# Recognition of an Rdx Family Protein by a Nanobody

The target was an Rdx family protein, or possibly one domain of it, from Gemmatimonadaceae bacterium 'strain 318'.

Target sequence: MPVRWIDIALCVGCNYQPRAAALAATLREAYPQATVTLTPTGGGRFELSVDGRLLFSKHELGRHLQPGEALTLLQRLTPD

The binder was a 122-residue nanobody, numbered sequentially along its chain rather than by an antibody scheme.

Starting design: QVQLVESGGGLVQAGGSLRLSCAASGSIDDLDIMGWYRQAPGKQRELVAVILSNGRTVYADSVEGRSTISSDNAKNTVYLQLSSLKPEDTAVYYCNAFRLTRGGPFGFDDYWGQGTQVTVSS

Backbone model:
């Protein structure tokens, strides 16, 4: 199934916008037909959701995404 | 290119109110986030509030309950209403606009206004 919607939720007071942009660029390159949206939040959050499913949460894991991790998570769930 | 011009700053007594305005011009149809930051002397710049094109807002804890961000799309203007002002709100207030891009070395554009001074006297 093709990935259609990618949402990046980010704490805008934490200066996570560059992290969100880098992630968005990576995911747009891999999934060029997907829509990428930003959701401003607070509380130190950084979250990646795909087609309504939460794939990564900094809050839950206590760490940021590692290089390549977002693509690995997506490829496991949507191997198309 | 995006240009941001702030206005509405000034000197006000504690307990007073101000409305700051940020007029945006240029390639503004695809901005993702607009908002306000402030910087007091000797401190780092901090978030005040942001608004998305869909009207969703996020506020810093320091101004919660004392600020309202809004937009007037017909005038391409974002407003920050500050109330119950305190001397610690004294700062230069900056308008910011942010968008994702499909190119460039960073994948985003980040635009800042020149700033408008707000001074709250006790």
């Amino acid at each position: 199934m093709p990935v259609r919607w990618i949402d990046i939720a980010l704490c805008v007071g934490c200066n996570y916008q560059p992290r969100a942009a880098a992630l968005a660029a990576t995911l747009r390159e891999a999934y060029p037909q997907a829509t990428v949206t930003l959701t401003p939040t607070g509380g130190g959050r950084f979250e990646l959701s795909v087609d309504g499913r939460l794939l990564f949460s900094k809050h839950e894991l206590g760490r940021h995404l590692q290089p390549g991790e977002a693509l690995t998570l997506l490829q496991r769930l949507t191997p198309d | 290119q995006v240009q941001l011009v702030e206005s509405g700053g000034g000197l006000v007594q504690a307990g007073g109110s101000l409305r700051l305005s940020c007029a945006a011009s240029g390639s503004i149809d695809d901005l993702d986030i607009m908002g306000w930051y402030r910087q007091a002397p000797g401190k780092q710049r901090e978030l005040v509030a942001v608004i998305l094109s869909n009207g969703r807002t996020v506020y810093a804890d320091s101004v919660e309950g004392r600020s309202t961000i809004s937009s007037d799309n017909a005038k391409n203007t974002v407003y920050l209403q500050l109330s119950s002002l305190k001397p610690e709100d004294t700062a230069v207030y900056y308008c910011n606009a942010f968008r994702l891009t499909r190119g460039g070395p960073f994948g985003f554009d980040d635009y800042w206004g020149q700033g408008t001074q707000v001074t709250v006297s006790s």

The site on the target combined helical residues, including Val12, Gln17, Pro18, Ala21, Ala24 and Arg28, with strand residues such as Leu10 and Leu38 through Thr41. All structures and binding effects described here were computed, not measured. Each variant made two swaps in the running best, initially the starting design, and was compared with it.

## 1. Ile33Phe and Phe108Tyr

The binder's Ile33, in CDR1, lay against target Pro40, while Phe108, in CDR3, rested on target Pro18 and Ala21. With both swaps the modelled interface improved, and this variant became the running best. Tyr108 kept the same partners, and Phe33 reached target Val12 as well as Pro40. The broader ring may have covered more nonpolar surface, though neither swap was tested alone.

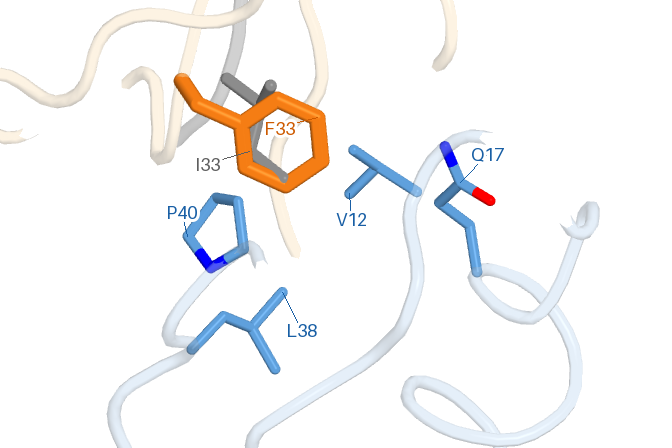
Ile33Phe is shown beside target Val12, Gln17, Leu38 and Pro40, with the old side chain gray, the new one orange and target residues blue. Here and below, any dashes link polar atoms that lie close in one sampled model; the text counts only contacts that most of the models share.

## 2. Phe33Leu and Tyr108Arg

These swaps replaced the rings touching target Val12 and Pro40 (Phe33) and Pro18 and Ala21 (Tyr108). The variant ranked far lower, with no reliable binding pose. A charged arginine plausibly suited the proline and alanine surface poorly, although leucine may have contributed.

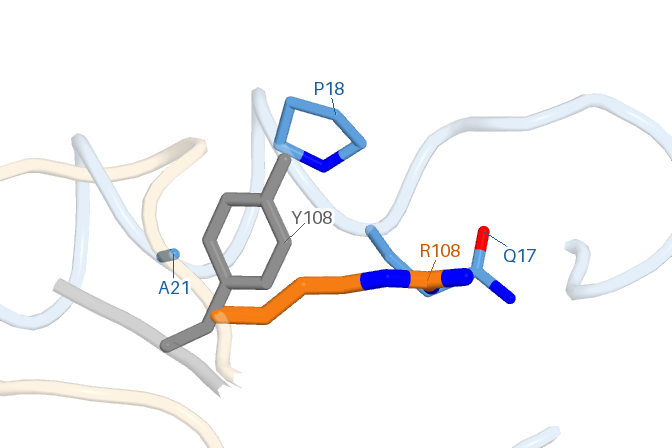
Tyr108Arg is laid onto the earlier pose near target Gln17, Pro18 and Ala21.

## 3. Phe33Met and Arg56Tyr

Phe33 contacted target Val12 and Pro40, whereas Arg56, in CDR2, only grazed target Thr39. The calculation disfavored the pair. Met33 touched Val12 and Leu38 but left Pro40, which Tyr56 now met. Flexible methionine may have fitted less snugly than a ring, or losing the arginine may have mattered.

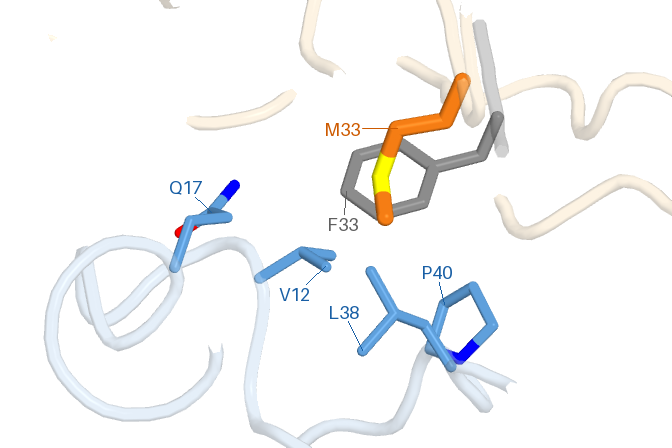
Phe33Met appears with target Val12, Gln17, Leu38 and Pro40.

## 4. Phe33Ser and Phe106Ile

Phe33 again lay on target Val12 and Pro40, and Phe106, in CDR3, brushed target Ala21. By the model, this variant was much less likely to bind, and its placement was uncertain. Small, polar serine probably left a hydrophobic patch uncovered, though Ile106 could have shared the cost.

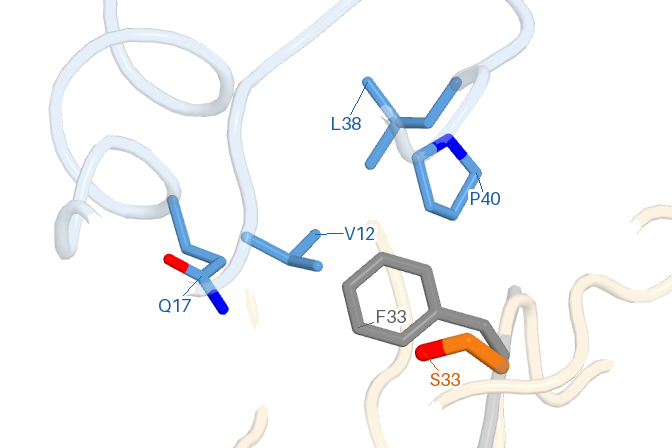
Phe33Ser is overlaid on the earlier pose beside target Val12, Gln17, Leu38 and Pro40.

## 5. Phe33Leu and Val58Leu

The ring over target Val12 and Pro40 was exchanged along with Val58, a CDR2 residue touching target Pro40 and Thr41. The variant scored above the running best and replaced it. Leu33 contacted Leu38 and Pro40, Leu58 kept valine's partners, and the binder's framework Tyr37 lost a hydrogen bond to the Val12 backbone. These contacts did not readily explain the gain, but leucine's acceptance at 33 pointed to Arg108 as the likelier liability in variant 2.

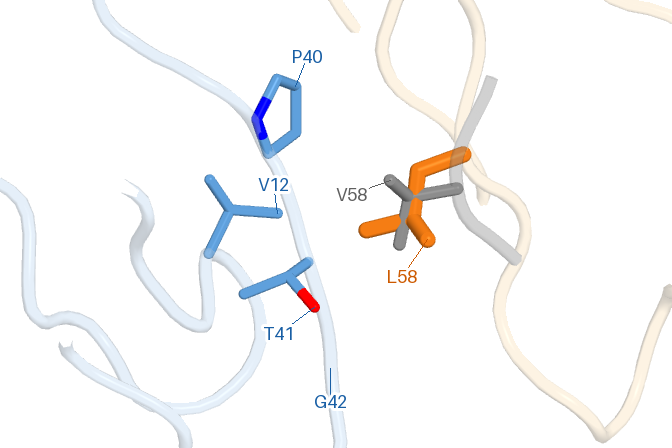
Val58Leu is drawn with target Val12, Pro40, Thr41 and Gly42.

## 6. Leu33Phe and Leu52Ser

Leu33 sat against target Leu38 and Pro40, and Leu52, in CDR2, also touched Pro40. The modelled interface improved greatly, making this the running best. Phe33 now spanned target Leu10, Val12, Leu38 and Pro40. Ser52 retained contact with Pro40, and the binder's Arg56 gained it. Since Phe33 had reached fewer partners alongside Leu52, the smaller serine may have let the ring settle more fully.

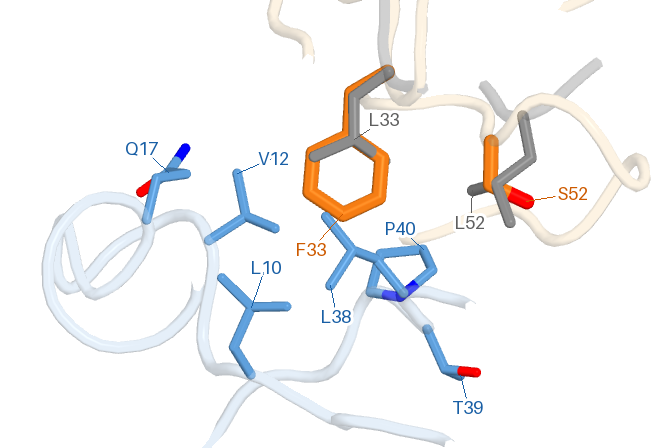
Leu33Phe and Leu52Ser are shown with target Leu10, Val12, Leu38 and Pro40.

## 7. Leu100Asn and Gly107Thr

In CDR3, Leu100 nestled among target Ala21, Ala24, Arg28 and Leu38, while Gly107 skimmed Ala21. This variant ranked lower. Asn100 hydrogen-bonded to Arg28 and kept Ala21 and Leu38 but lost Ala24; Thr107 met target Ala21 and Ala22. The binder's Phe33 gained target Gln17, and its Asp32 left Leu38. The hydrogen bond apparently did not repay the lost nonpolar packing.

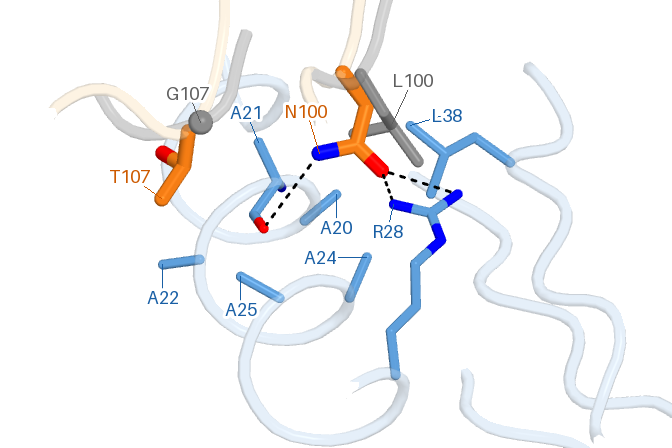
Leu100Asn and Gly107Thr appear near target Ala21, Ala22, Ala24, Arg28 and Leu38.

## 8. Ser52Tyr and Phe98Met

Ser52 adjoined target Pro40, and Phe98, in CDR3, lay against target Gln17 and Leu38. The calculation strongly disfavored the variant and could not place it with confidence. Tyrosine may have crowded Pro40, methionine may have lacked the ring's flat packing face, or both.

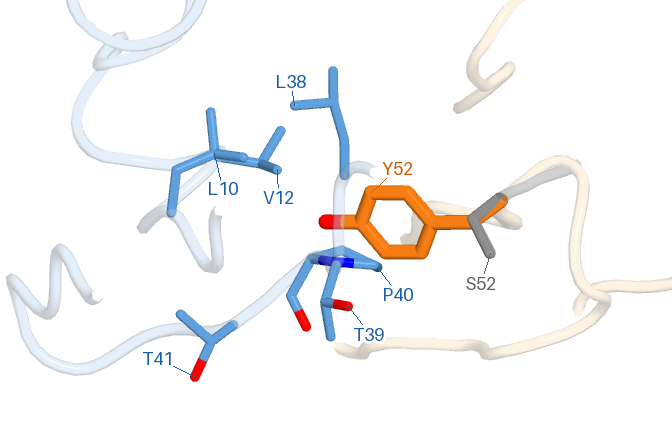
Ser52Tyr is laid onto the earlier pose near target Leu38, Thr39, Pro40 and Thr41.

## 9. Arg102Pro and Tyr108Ile

Arg102, in CDR3, leaned on target Arg28 despite their shared charge, and Tyr108 covered target Pro18 and Ala21. The modelled interface deteriorated sharply. Pro102 hardly reached Arg28, and Ile108 touched target Gln17 instead of the ring's partners. Elsewhere, binder Leu58 gained target Val12, but Leu47 lost target Gly13 and Leu100 lost Ala24. Reduced helix coverage, or a loop constrained by proline, probably outweighed any relief from repulsion.

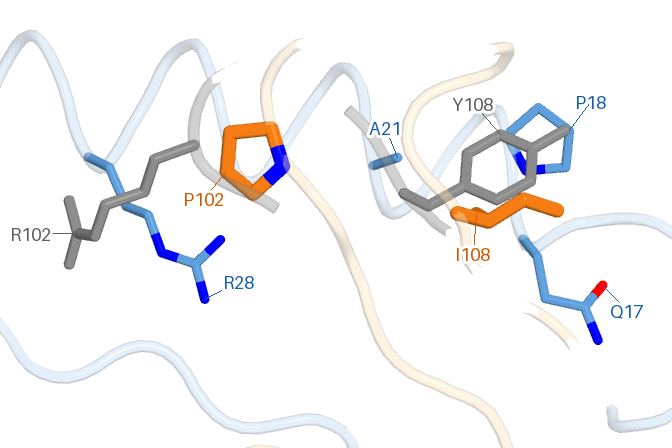
Tyr108Ile and Arg102Pro are drawn with target Gln17, Pro18, Ala21 and Arg28.

## 10. Leu58Val and Thr101Glu

Leu58 touched target Pro40 and Thr41, while Thr101, in CDR3, lay at the fringe of target Arg28. The variant ranked about level, so the running best stayed. Val58 kept both partners, although binder Val50 lost Pro40. Glu101 made no lasting contact, suggesting that an opposite charge nearby was not enough to secure a salt bridge.

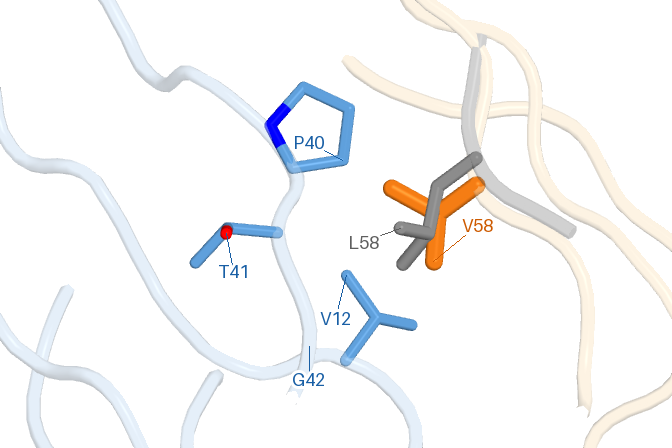
Leu58Val is shown beside target Val12, Pro40, Thr41 and Gly42.

## 11. Phe98Leu and Leu100Tyr

Phe98 contacted target Gln17 and Leu38, and Leu100 shared Leu38 while reaching Ala21, Ala24 and Arg28. The variant scored far below the running best, without a dependable pose. Moving the aromatic bulk from 98 to 100 may have left a gap at one position and crowding at the other.

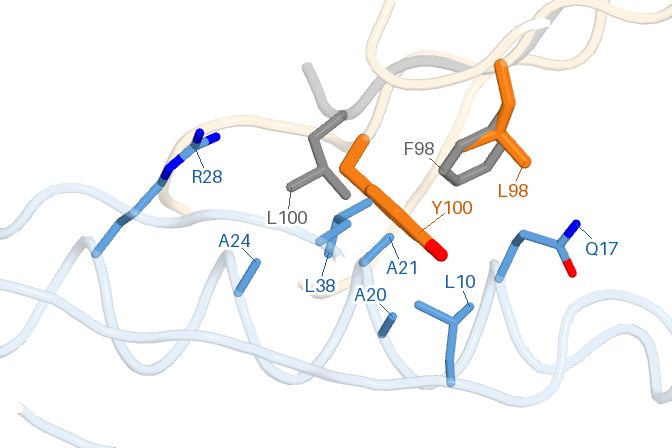
Leu100Tyr and Phe98Leu are overlaid on the earlier pose near target Gln17, Ala21, Ala24, Arg28 and Leu38.

## 12. Leu100Gly and Gly107Ala

Leu100 bridged the target's helix and its strand residue Leu38, whereas Gly107 scarcely met target Ala21. Binding became far less likely, by the model. Gly100 merely brushed Ala21 and Arg28, and Ala107 touched target Ala22. Binder Phe98 traded Leu38 for Ala21, and Phe33 gained target Gln17. Removing leucine's side chain probably emptied a hydrophobic recess.

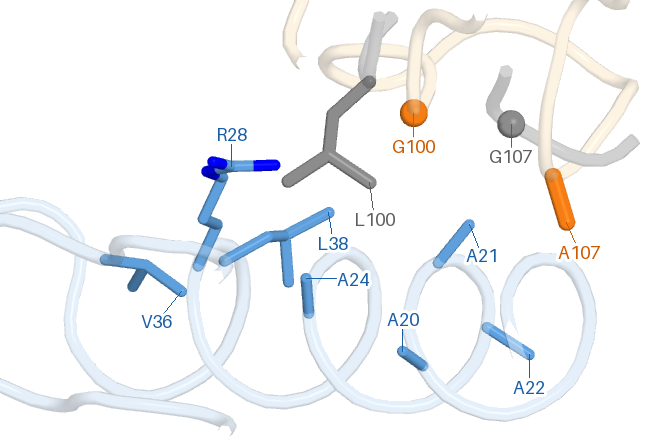
Leu100Gly and Gly107Ala appear with target Ala21, Ala22, Ala24, Arg28 and Leu38.

## 13. Ser52Thr and Phe98Gly

Ser52 rested on target Pro40, and Phe98 on target Gln17 and Leu38. This pair ranked far lower and yielded no trustworthy arrangement. Deleting the ring seemed the likelier cause, although threonine's extra methyl group was not tested separately.

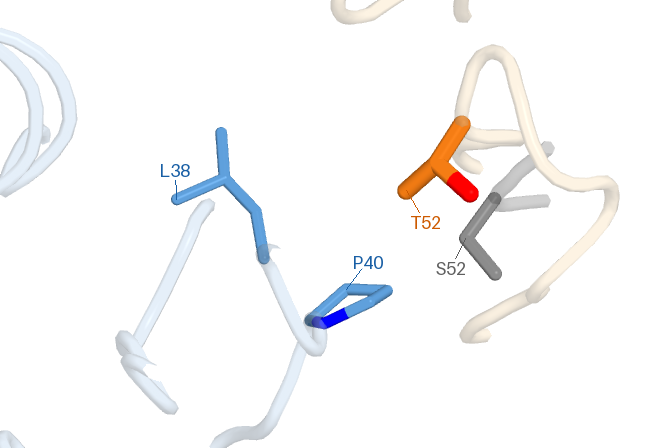
Ser52Thr is drawn beside target Leu38 and Pro40.

## 14. Asp32Ser and Leu100Ser

Asp32, in CDR1, touched target Leu38, as did Leu100 along with Ala21, Ala24 and Arg28. The calculation heavily disfavored these swaps. Ser32 only grazed Leu38, and binder Arg56 left target Pro40. Ser100 kept Ala21 and formed hydrogen bonds to Arg28, one involving backbone, but lost Ala24 and Leu38. Again, polar bonds seemed a poor substitute for hydrophobic bulk.

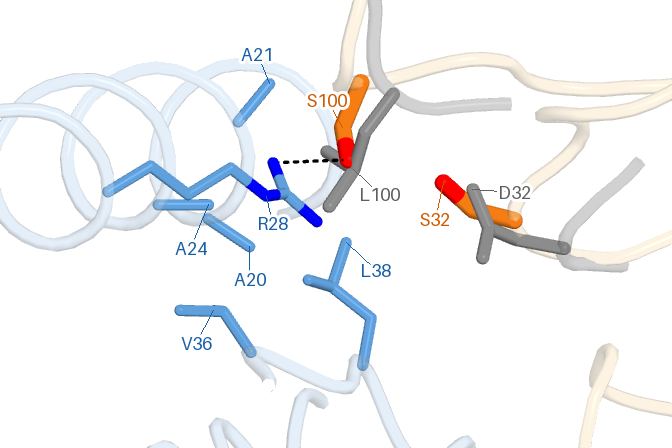
Leu100Ser and Asp32Ser are shown near target Ala21, Ala24, Arg28 and Leu38.

## 15. Leu58Phe and Tyr108Phe

Leu58 lay on target Pro40 and Thr41, and Tyr108 on target Pro18 and Ala21. The modelled interface was essentially as good, and the running best stood. Phe58 added target Gly42, while binder Arg56 exchanged Pro40 for a salt bridge with target Asp7. Phe108 kept both partners, suggesting that the ring mattered more than its hydroxyl.

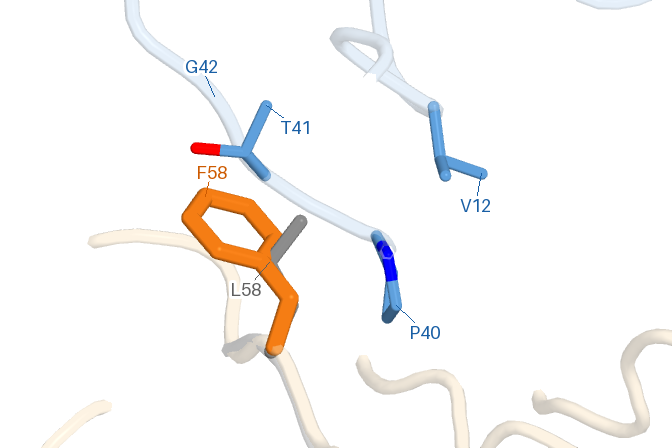
Leu58Phe appears with target Val12, Pro40, Thr41 and Gly42.

## 16. Arg102Lys and Gly107Ala

Arg102 pressed against the like-charged target Arg28, and Gly107 lightly touched target Ala21. The variant scored on a par with the running best and was not carried forward. Lys102 made only glancing contact with Arg28, as did Ala107 with target Ala21 and Ala25. Both positions seemed peripheral, and alanine's tolerance here implicated Gly100 in variant 12.

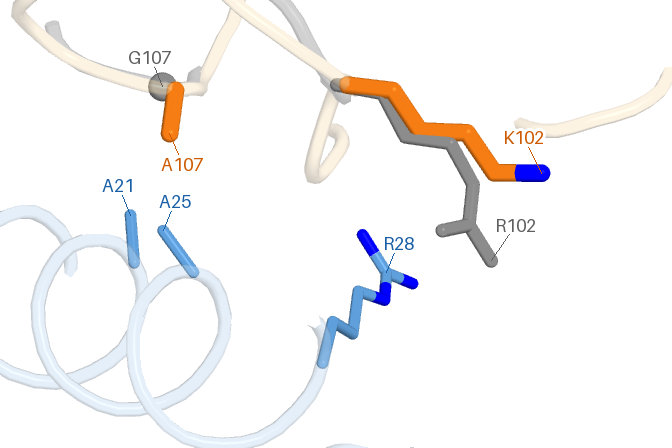
Gly107Ala and Arg102Lys are drawn near target Ala21, Ala25 and Arg28.

## 17. Leu100Glu and Gly107His

Leu100 occupied the space among target Ala21, Ala24, Arg28 and Leu38, with Gly107 at the edge of Ala21. The variant ranked lower, and its pose shifted. Glu100 hydrogen-bonded to the backbone of target Gly43 rather than pairing with Arg28, and His107 found no stable partner. Binder Asp32 and Phe98 both lost Leu38. The cost of burying a charge may have displaced the binder.

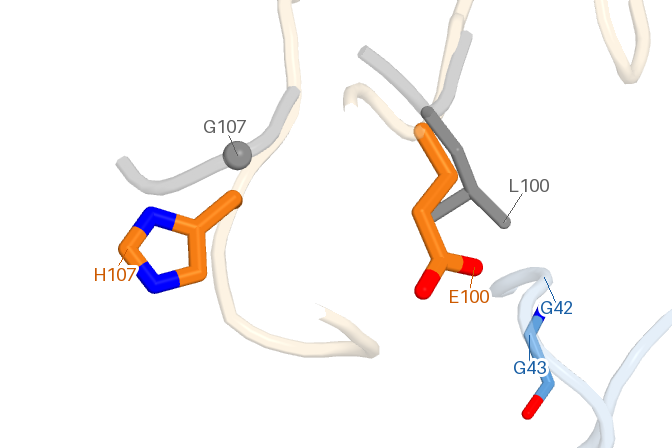
Leu100Glu and Gly107His are shown near target Gly42 and Gly43, with the old binder laid onto the new pose.

## What the target wanted from a binder

Variant 6 was the best overall, carrying Ile33Phe, Leu52Ser, Val58Leu and Phe108Tyr. It ranked far above the starting design, with a confidently predicted interface.

Final design: QVQLVESGGGLVQAGGSLRLSCAASGSIDDLDFMGWYRQAPGKQRELVAVISSNGRTLYADSVEGRSTISSDNAKNTVYLQLSSLKPEDTAVYYCNAFRLTRGGPFGYDDYWGQGTQVTVSS

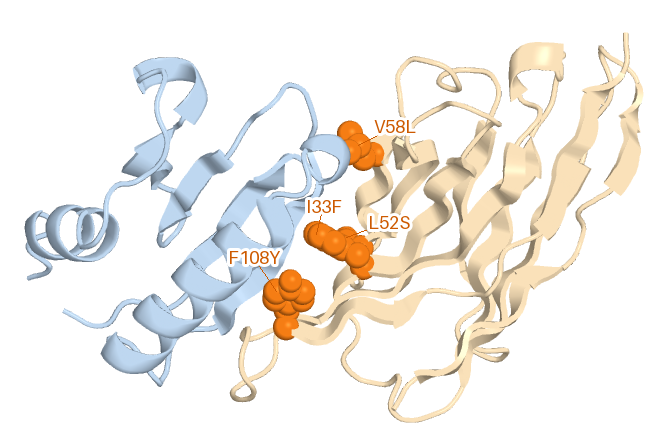
The whole final complex is shown with the target pale blue, the binder pale orange and the side chains that differ from the start as orange spheres.

The predictions favored broad nonpolar coverage. Binder Phe33, paired with a small Ser52, covered target Leu10, Val12, Leu38 and Pro40, flanked by the unchanged Leu47 and Val50. In CDR3, the preferred residues were Phe98 against target Gln17 and Leu38, Leu100 between helix and strand, and tyrosine or phenylalanine at 108 over target Pro18 and Ala21. Position 58 accepted valine, leucine or phenylalanine, and conservative swaps were tolerated at 102 and 107.

Because swaps came in pairs, individual effects remained inferences. Even so, the predictions argued against serine at 33, giving up the ring at 98 or 108, and trading Leu100 for a tiny, polar, charged or aromatic residue, even one that hydrogen-bonded to target Arg28.